Nanobody variants against a plasmid stabilization protein

The target was a plasmid stabilization protein from Candidatus Kaiserbacteria. Its sequence: MKLRLIPQATQDLHDIRAYLVPHSSSGAEHVRLAIESTIDLLALFPGIARNTDIEDVRVILVTSYPYLVYHRLTKKEVVVIHVRHSSRDFPTSSELERQ

The binder was a nanobody, which started as: QVQLQESGGGLVQAGGSLRLSCAASERISSLYAVGWFRQGPGKEREFAAAINLSKDKTYYADSVKGRFTISRDNDKNTVYLQMNSLKPDDTAVYYCAARSEDDSIVNFGEEYLDYWGQGTQVTVSS

Backbone model:
């Protein structure tokens, strides 16, 4: 299965790195690797993620770190929409409607 | 169609070890991934471990990391889950699942149709 990040998800990853690097550059790298590993696992077994209240939007918790990966599944792709710290509010419907 | 058969479950004391086997009806070298999932009493089925067979990359749930090891033996057409330092919370029915390389498997609405075994019971006594 192919993996695609929409521009917002790519921006989310940059924002997470920008937040973490001043506190710990090695910690920021560990979080980046954990997010990538979780997305890889999601592409292997999409069924491990949970549904959300928003149609066709699913969520999975990042291994070892408090981040959530919001995504959609298509016929051929896992489309990552957002990556957010788990302490943040649930994304709005407008934030999740982007393809 | 790929058929999967789990074996190696049983009753074991806490701190003990078991090795689960997942035998495939087709050569595992032609599969994309194999994973182990488990369902404890009154709980939802959860991910335990997986291997991407094309990249030889392994994945573990936090609850089993450092204690469980997934591996494969292409000659025996089998994927193993070595479970060490077992705890009562590891008590569950363990299922193996495989995903073939065909992208069409992915597009099944809410559920994804992978190949699943019948499950093997693991009971860890205190």
């Amino acid at each position: 299965m192919k993996l695609r990040l929409i521009p917002q998800a790519t921006q989310d990853l940059h924002d997470i790195r920008a937040y973490l690097v001043p506190h710990s550059s090695s910690g920021a790298e560990h979080v980046r690797l954990a997010i990538e590993s979780t997305i890889d696992l999601l592409a292997l077994f999409p069924g491990i993620a949970r549904n959300t209240d928003i149609e066709d939007v699913r969520v999975i918790l990042v291994t070892s770190y408090p981040y959530l990966v919001y995504h959609r599944l298509t016929k051929k792709e896992v489309v990552v929409i957002h990556v957010r710290h788990s302490s943040r509010d649930f994304p709005t419907s407008s934030e999740l409607e982007r393809q | 169609q790929v058929q999967l058969q789990e074996s190696g479950g049983g009753l074991v004391q806490a701190g003990g070890s078991l090795r689960l086997s997942c035998a495939a009806s087709e050569r595992i070298s032609s599969l994309y991934a194999v994973g182990w999932f488990r369902q404890g009493p009154g709980k939802e089925r959860e991910f335990a471990a997986a291997i991407n067979l094309s990249k030889d990359k392994t994945y573990y749930a936090d609850s089993v990391k450092g204690r469980f090891t997934i591996s494969r033996d292409n000659d025996k057409n089998t994927v193993y889950l070595q479970m060490n330092s077992l705890k009562p919370d590891d008590t569950a029915v363990y299922y193996c699942a495989a995903r073939s390389e065909d992208d069409s498997i992915v597009n099944f609405g809410e559920e994804y149709l992978d190949y699943w075994g019948q499950g093997t019971q693991v009971t860890v006594s205190s």

The site centered on a hydrophobic, largely helical stretch of the target comprising L41, L44, F45, P46 and I48, with D40 at its edge and a strand and loop from L73 to V78 nearby. Numbering is sequential along each chain and follows no antibody scheme. All structures and effects on binding described here were computed, and none was measured.

In the starting model, binder A33, F37 and A50 gathered around target F45, binder Y32 and N52 met target L44, and binder F47 rested on target L41. Binder D62 hydrogen-bonded to target S64. Each variant was made from the best design so far, called the template, and compared with it.

The first variant combined R99S and D103E in CDR3. Binder R99 had hydrogen-bonded to the backbone of target L44 and leaned on F45, while D103 had no stable contact. Predicted affinity was about the same, and the template was kept. S99 only grazed L44 and F45, and binder F108 now met target L73. The hydrogen bond may have been dispensable, or its loss offset.

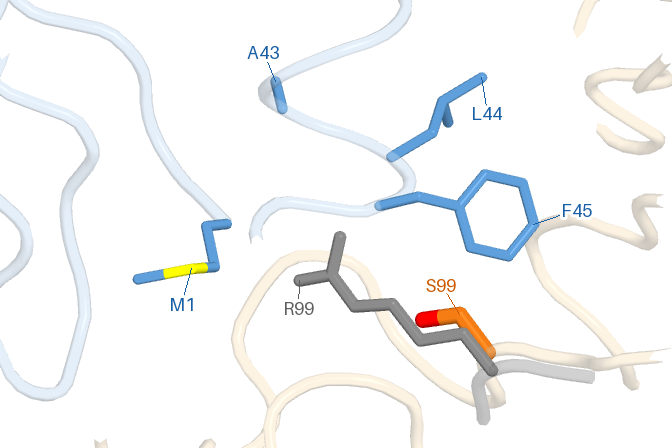
R99S is shown near target A43, L44 and F45, with the old side chain gray, the new one orange and target residues blue. Each close-up shows one of several predicted models, with close polar atoms joined by dashes; only those that persist from model to model count as bonds in the text.

Y59N came together with Y112T. Binder Y59, in CDR2, had lain across target D40, L41 and L44, and Y112, in CDR3, against target P46 and L73. The modelled interaction got much weaker, and both substitutions were dropped. The complex could not be modelled reliably. Losing two aromatic rings probably left hydrophobic surface uncovered, though their separate roles were unresolved.

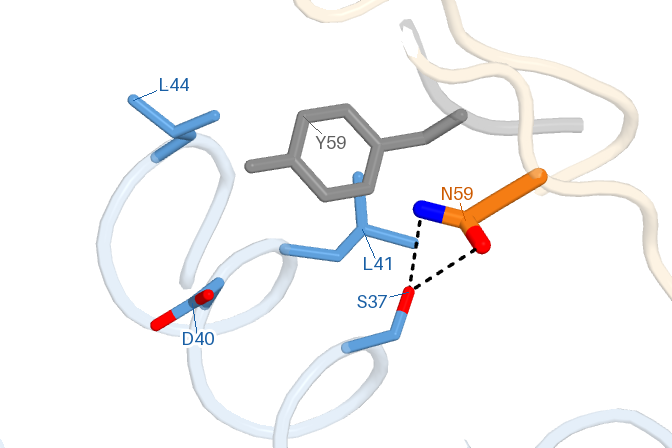
Y59N is shown with target S37, D40, L41 and L44.

N52W enlarged a CDR2 residue that touched target L44. Predicted binding was essentially unchanged, so the template stood. W52 reached target D40 as well as L44, and binder L113 met target F45. There seemed to be room for a large ring, but the added contact brought no evident benefit.

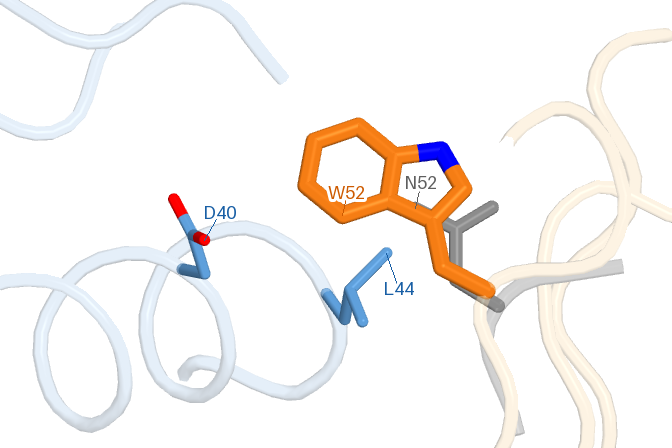
N52W is shown beside target D40 and L44.

At the base of CDR3, A97V replaced an alanine that only brushed target F45. The modelled interaction held level, and A97 was retained. Valine did settle against F45, but perhaps added little around a ring that was already well surrounded.

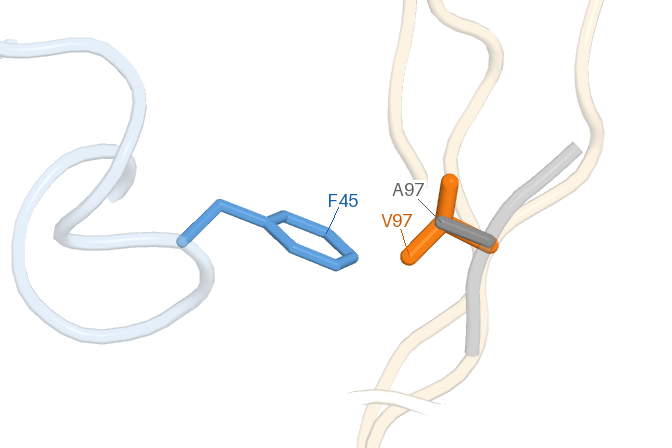
A97V is shown next to target F45.

The next variant paired Y59W with R99Y, changing the tyrosine over target D40, L41 and L44 and the arginine that contacted F45 and the L44 backbone. The pair was predicted to impair binding severely and was discarded. No dependable arrangement of the chains emerged. Either bulky ring might have crowded the target's helical stretch.

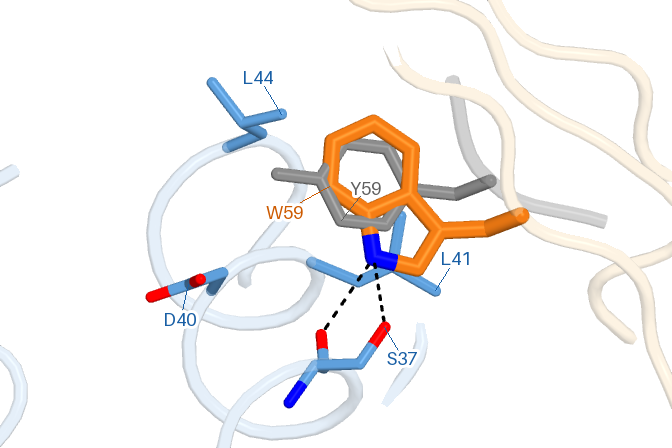
Y59W is shown with target S37, D40, L41 and L44.

N52L and Y112W altered the binder's contacts with target L44 and with target P46 and L73, respectively. Predicted affinity was far lower, and the template stayed. The model was too uncertain to show new contacts. Since position 52 had accepted tryptophan, Y112W was the likelier cause, although neither substitution was tested alone.

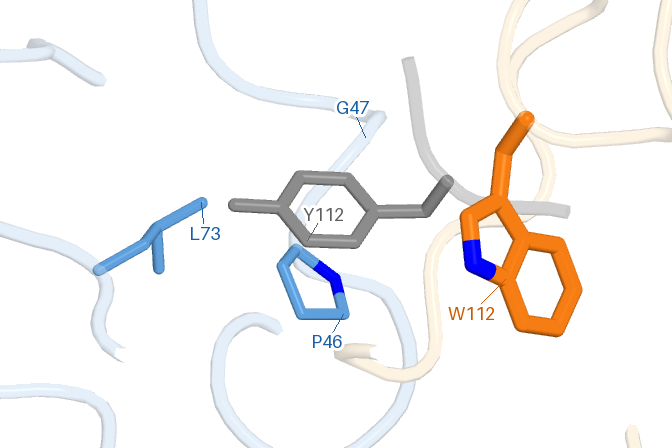
Y112W is shown near target P46, G47 and L73.

V34L changed a CDR1 residue at the fringe of target F45. It made no appreciable difference to predicted binding and was not adopted. Leucine remained just as marginal to F45, while binder Y112 picked up a contact with target G47.

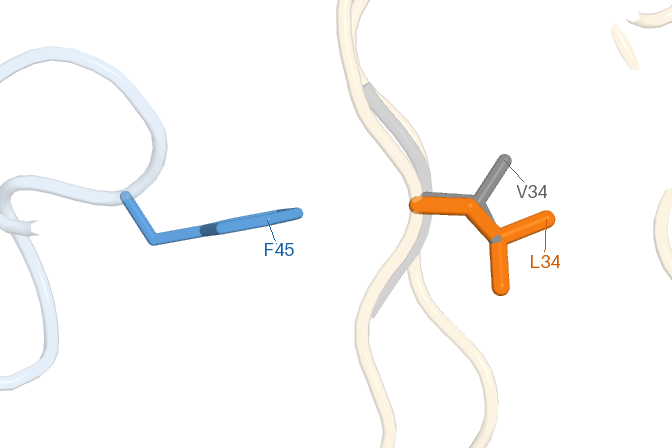
V34L is shown with target F45.

V34I put another branched side chain in place of the same valine, which skimmed target F45. Predicted affinity again stayed about level, leaving the template as it was. Isoleucine scarcely reached F45 either, suggesting that a little extra bulk here did not project into the interface.

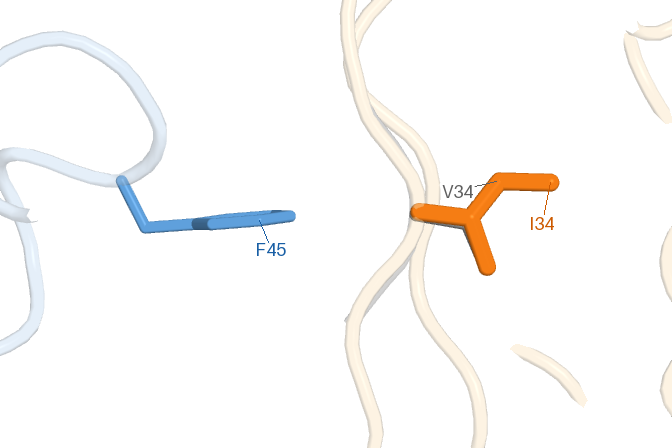
V34I is shown with target F45.

V34K was then combined with Y59F, placing a charge at the position bordering target F45 and removing the hydroxyl from the ring over D40, L41 and L44. The modelled interaction got weaker, and neither was kept. The binder's placement was uncertain. The hydroxyl may have mattered, or lysine may have disturbed a position that usually faces the nanobody core.

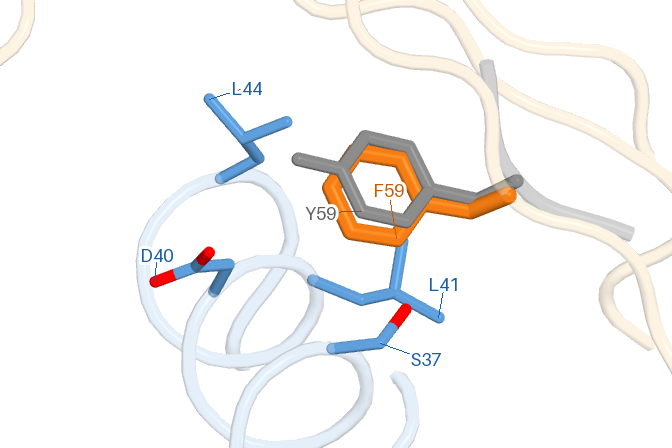
Y59F is shown among target S37, D40, L41 and L44.

Y32E in CDR1 was tried with S54K in CDR2. Binder Y32 had rested on target L44, whereas S54 had no lasting contact. This variant was predicted to improve binding and became the template. E32 still touched L44, K54 stayed unengaged, and binder Y59 extended its contacts to target S37. These small shifts did not clearly explain the gain or assign it to either substitution.

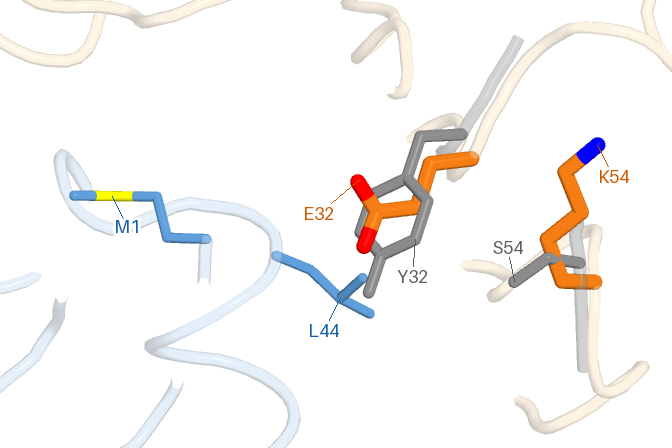
Y32E and S54K are shown with target M1 and L44.

E32N and Y59S followed. Binder E32 had touched target L44, and Y59 had spanned target S37, D40, L41 and L44. Predicted affinity fell sharply, so both were rejected. No trustworthy complex was obtained. Serine is too small to cover the helix face as tyrosine did, a plausible cause, although E32N may have contributed.

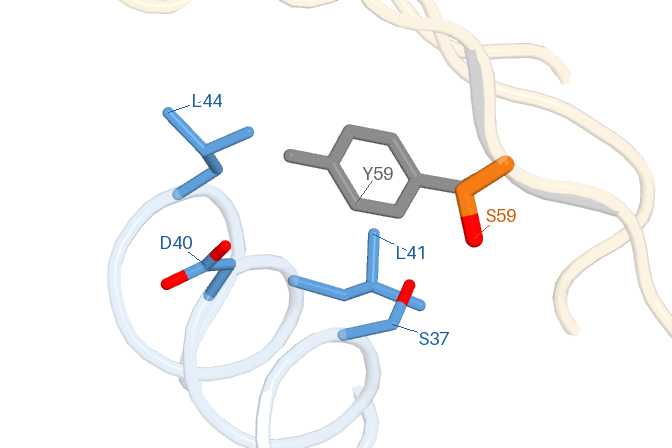
Y59S is shown with target S37, D40, L41 and L44, the variant superimposed on the earlier design's pose.

A33Q lengthened a CDR1 side chain tucked against target L44 and F45. On its own, it made the modelled interaction much weaker, and alanine stayed. The new contacts could not be determined with confidence. Most likely the snug hydrophobic space that suited a methyl group could not hold a longer, polar side chain.

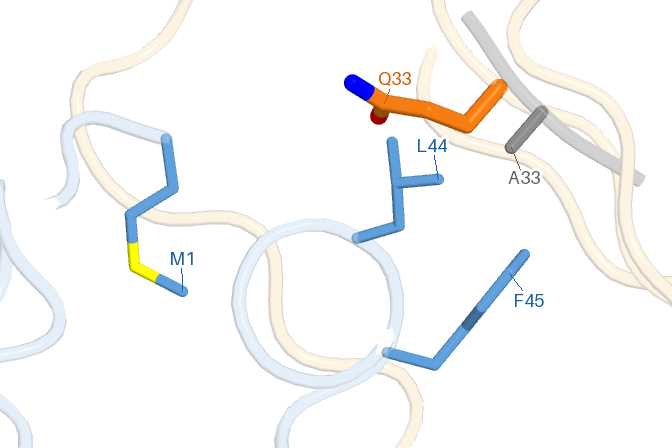
A33Q is shown with target M1, L44 and F45.

K57Q and Y59G were made together in CDR2, where K57 had formed a salt bridge with target D40 and Y59 had covered S37, D40, L41 and L44. A large loss of affinity was predicted, and the template was unchanged. The model gave no reliable binding geometry. Removing both the charge and the ring probably stripped away much of the loop's hold on the helix.

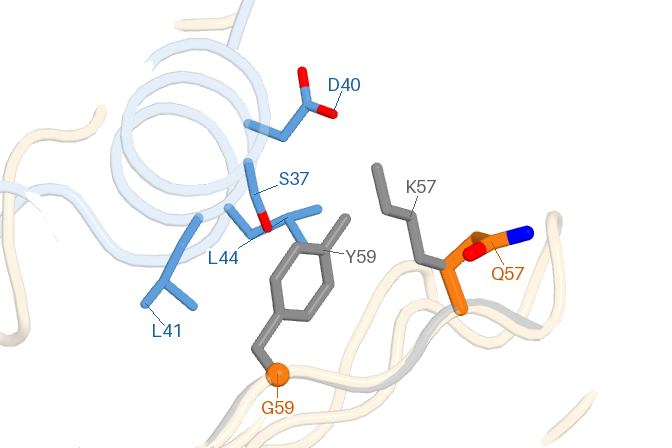
Y59G and K57Q are shown with target S37, D40, L41 and L44, the variant overlaid on the earlier design's pose.

S104D introduced an acid at a CDR3 position that lightly touched target K75. Predicted affinity was higher, and the substitution entered the template. D104 lay at the edge of target K75 and K76, and neighboring binder I105 gained contacts with target K76 and E77. A negative charge near these lysines plausibly drew the two loops together.

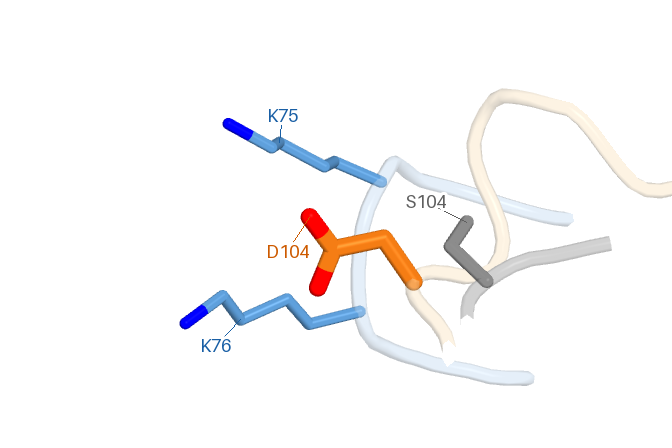
S104D is shown beside target K75 and K76.

I105L and V106L changed the adjoining CDR3 residues. I105 had contacted target M1, L73, K75, K76 and E77, V106 had contacted K75, and both made main-chain hydrogen bonds with K75. The modelled interaction got stronger, and both were carried forward. L105 kept its hydrogen bond and its contacts with K76 and E77, while L106 shifted from K75 to L73 and T74. Binder E32 also gained a salt bridge with target K2. The leucines may have seated the binder better, though their contributions could not be separated.

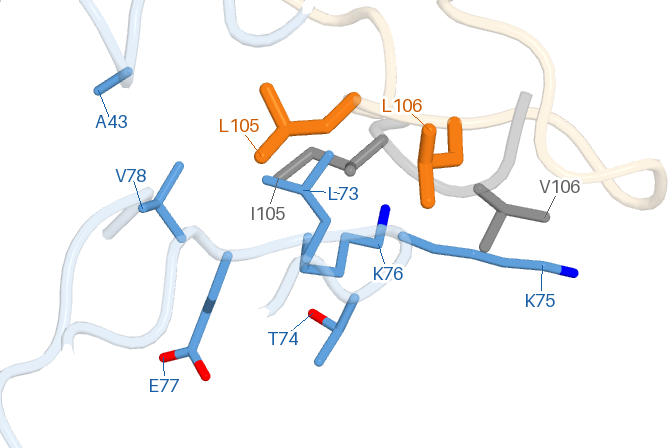
I105L and V106L are shown along target residues L73 to V78.

E32W replaced the glutamate that paired with target K2 and touched L44. It was predicted to impair binding, and E32 was retained. Tryptophan contacted target M1 and L44 but could not form the salt bridge. Binder R99 and L105 gained contacts, while binder E44 lost a salt bridge with target R50, and binder Y112 lost target P46 and a hydrogen bond to R58. Charge pairing appeared to suit this edge better than aromatic bulk.

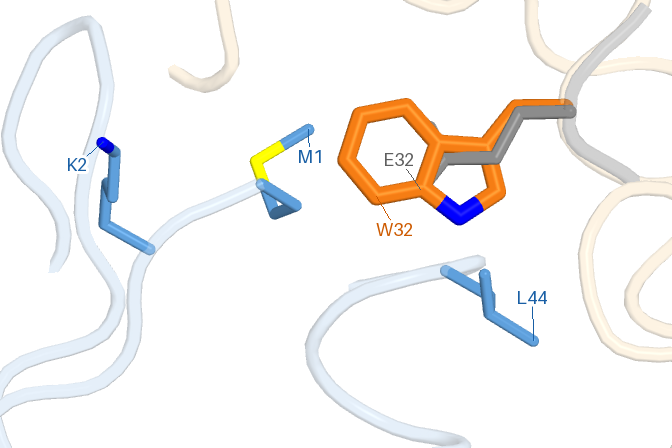
E32W is shown with target M1, K2 and L44.

D114G removed a CDR3 side chain that had only glancing contact with target L44 and F45. Predicted affinity hardly moved, and the template was kept. G114 had no persistent contact. Binder Y112 let go of target P46, R58 and L73, while binder R99 gained target F45 and binder L105 gained target P46 and K75. These changes may have balanced out.

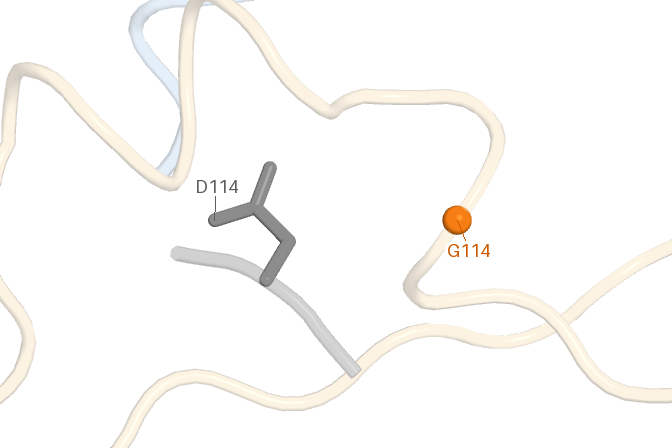
D114G is shown with the old binder superimposed on the new pose and no target residue near enough to draw.

G35Y in CDR1 was paired with F108G in CDR3. G35 had been just within reach of target F45, and F108 of target K75. The modelled interaction was weaker, and the pair was set aside. Y35 lay against target F45 and G47 and hydrogen-bonded to the G47 backbone, G108 had no regular partner, and the binder sat differently on the target. The new ring may have pushed it into a less favorable position, though F108G could also have been responsible.

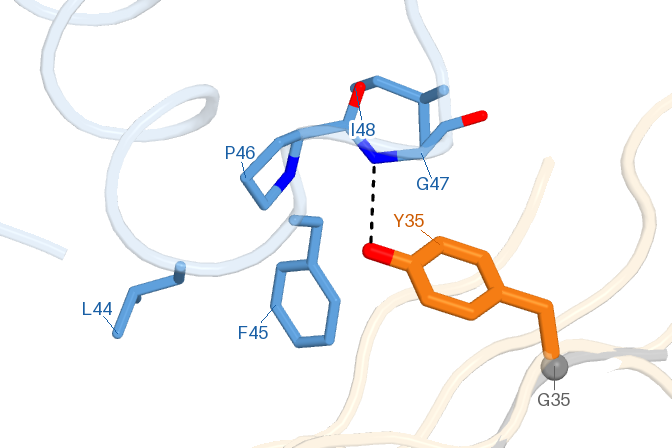
G35Y is shown with target residues L44 to I48, the old binder overlaid on the new pose.

I28L in CDR1 was combined with S100R in CDR3. I28 had no consistent target contact, and S100 only grazed target K2. The variant had higher predicted affinity and became the template. Neither new residue engaged the target steadily, but binder L105 regained target L73, and binder L106 gained packing and a main-chain hydrogen bond with target K75. An indirect effect on the shape of CDR3 seemed possible, from either substitution.

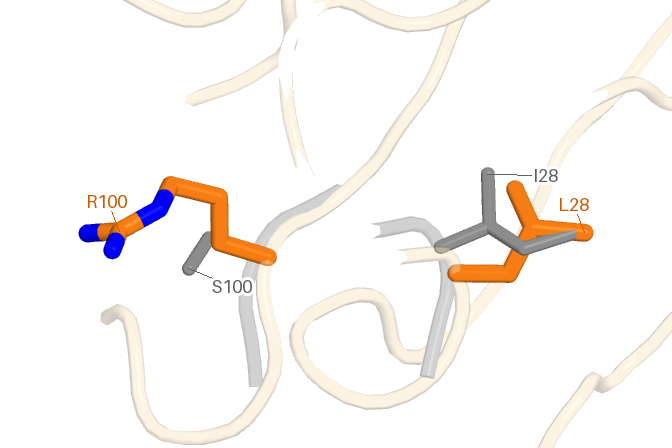
S100R and I28L are shown, with no target residue close enough to draw.

That variant was the best overall. It carried I28L, Y32E, S54K, S100R, S104D, I105L and V106L, and its predicted affinity was far higher than at the start. Its interface was modelled with confidence and included a salt bridge from binder D104 to target K76. Its sequence: QVQLQESGGGLVQAGGSLRLSCAASERLSSLEAVGWFRQGPGKEREFAAAINLKKDKTYYADSVKGRFTISRDNDKNTVYLQMNSLKPDDTAVYYCAARREDDDLLNFGEEYLDYWGQGTQVTVSS

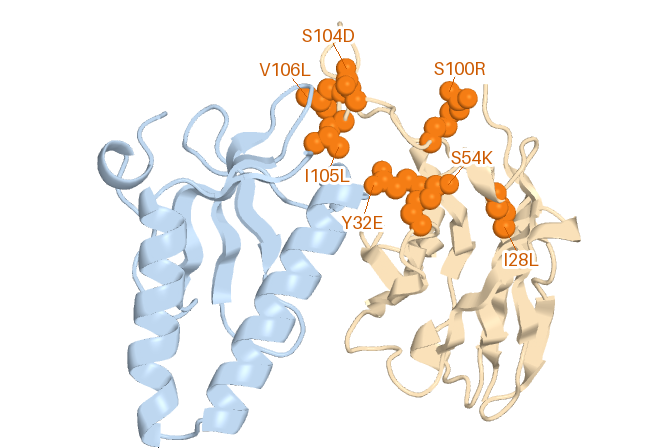
The whole final complex is shown with the target pale blue, the binder pale orange and side chains that differ from the start as orange spheres.

For this target, the predictions favored a close hydrophobic fit around L41, L44 and F45, supplied by small binder residues at A33 and A50 and aromatic ones at F37, F47 and Y59. Of these, only A33 and Y59 were varied. Every variant replacing Y59 had lower predicted affinity, though each carried a second substitution. Tyrosine also looked safest at binder position 112, with the same caveat and the added doubt that one variant lost its contacts at no predicted cost.

Around that center, the predictions favored complementary charges: binder E32 with target K2, binder D104 with target K76, and the inherited pairings of binder K57 with target D40 and binder E44 with target R50. They also favored leucines at binder positions 105 and 106, lying along target L73 to E77 with main-chain hydrogen bonds to K75. Extra hydrophobic bulk at binder positions 34, 52 and 97 brought no predicted gain. The changes to avoid were a long polar side chain at 33, tryptophan in place of the acid at 32, replacement of Y59 and, less certainly, a large ring at 35.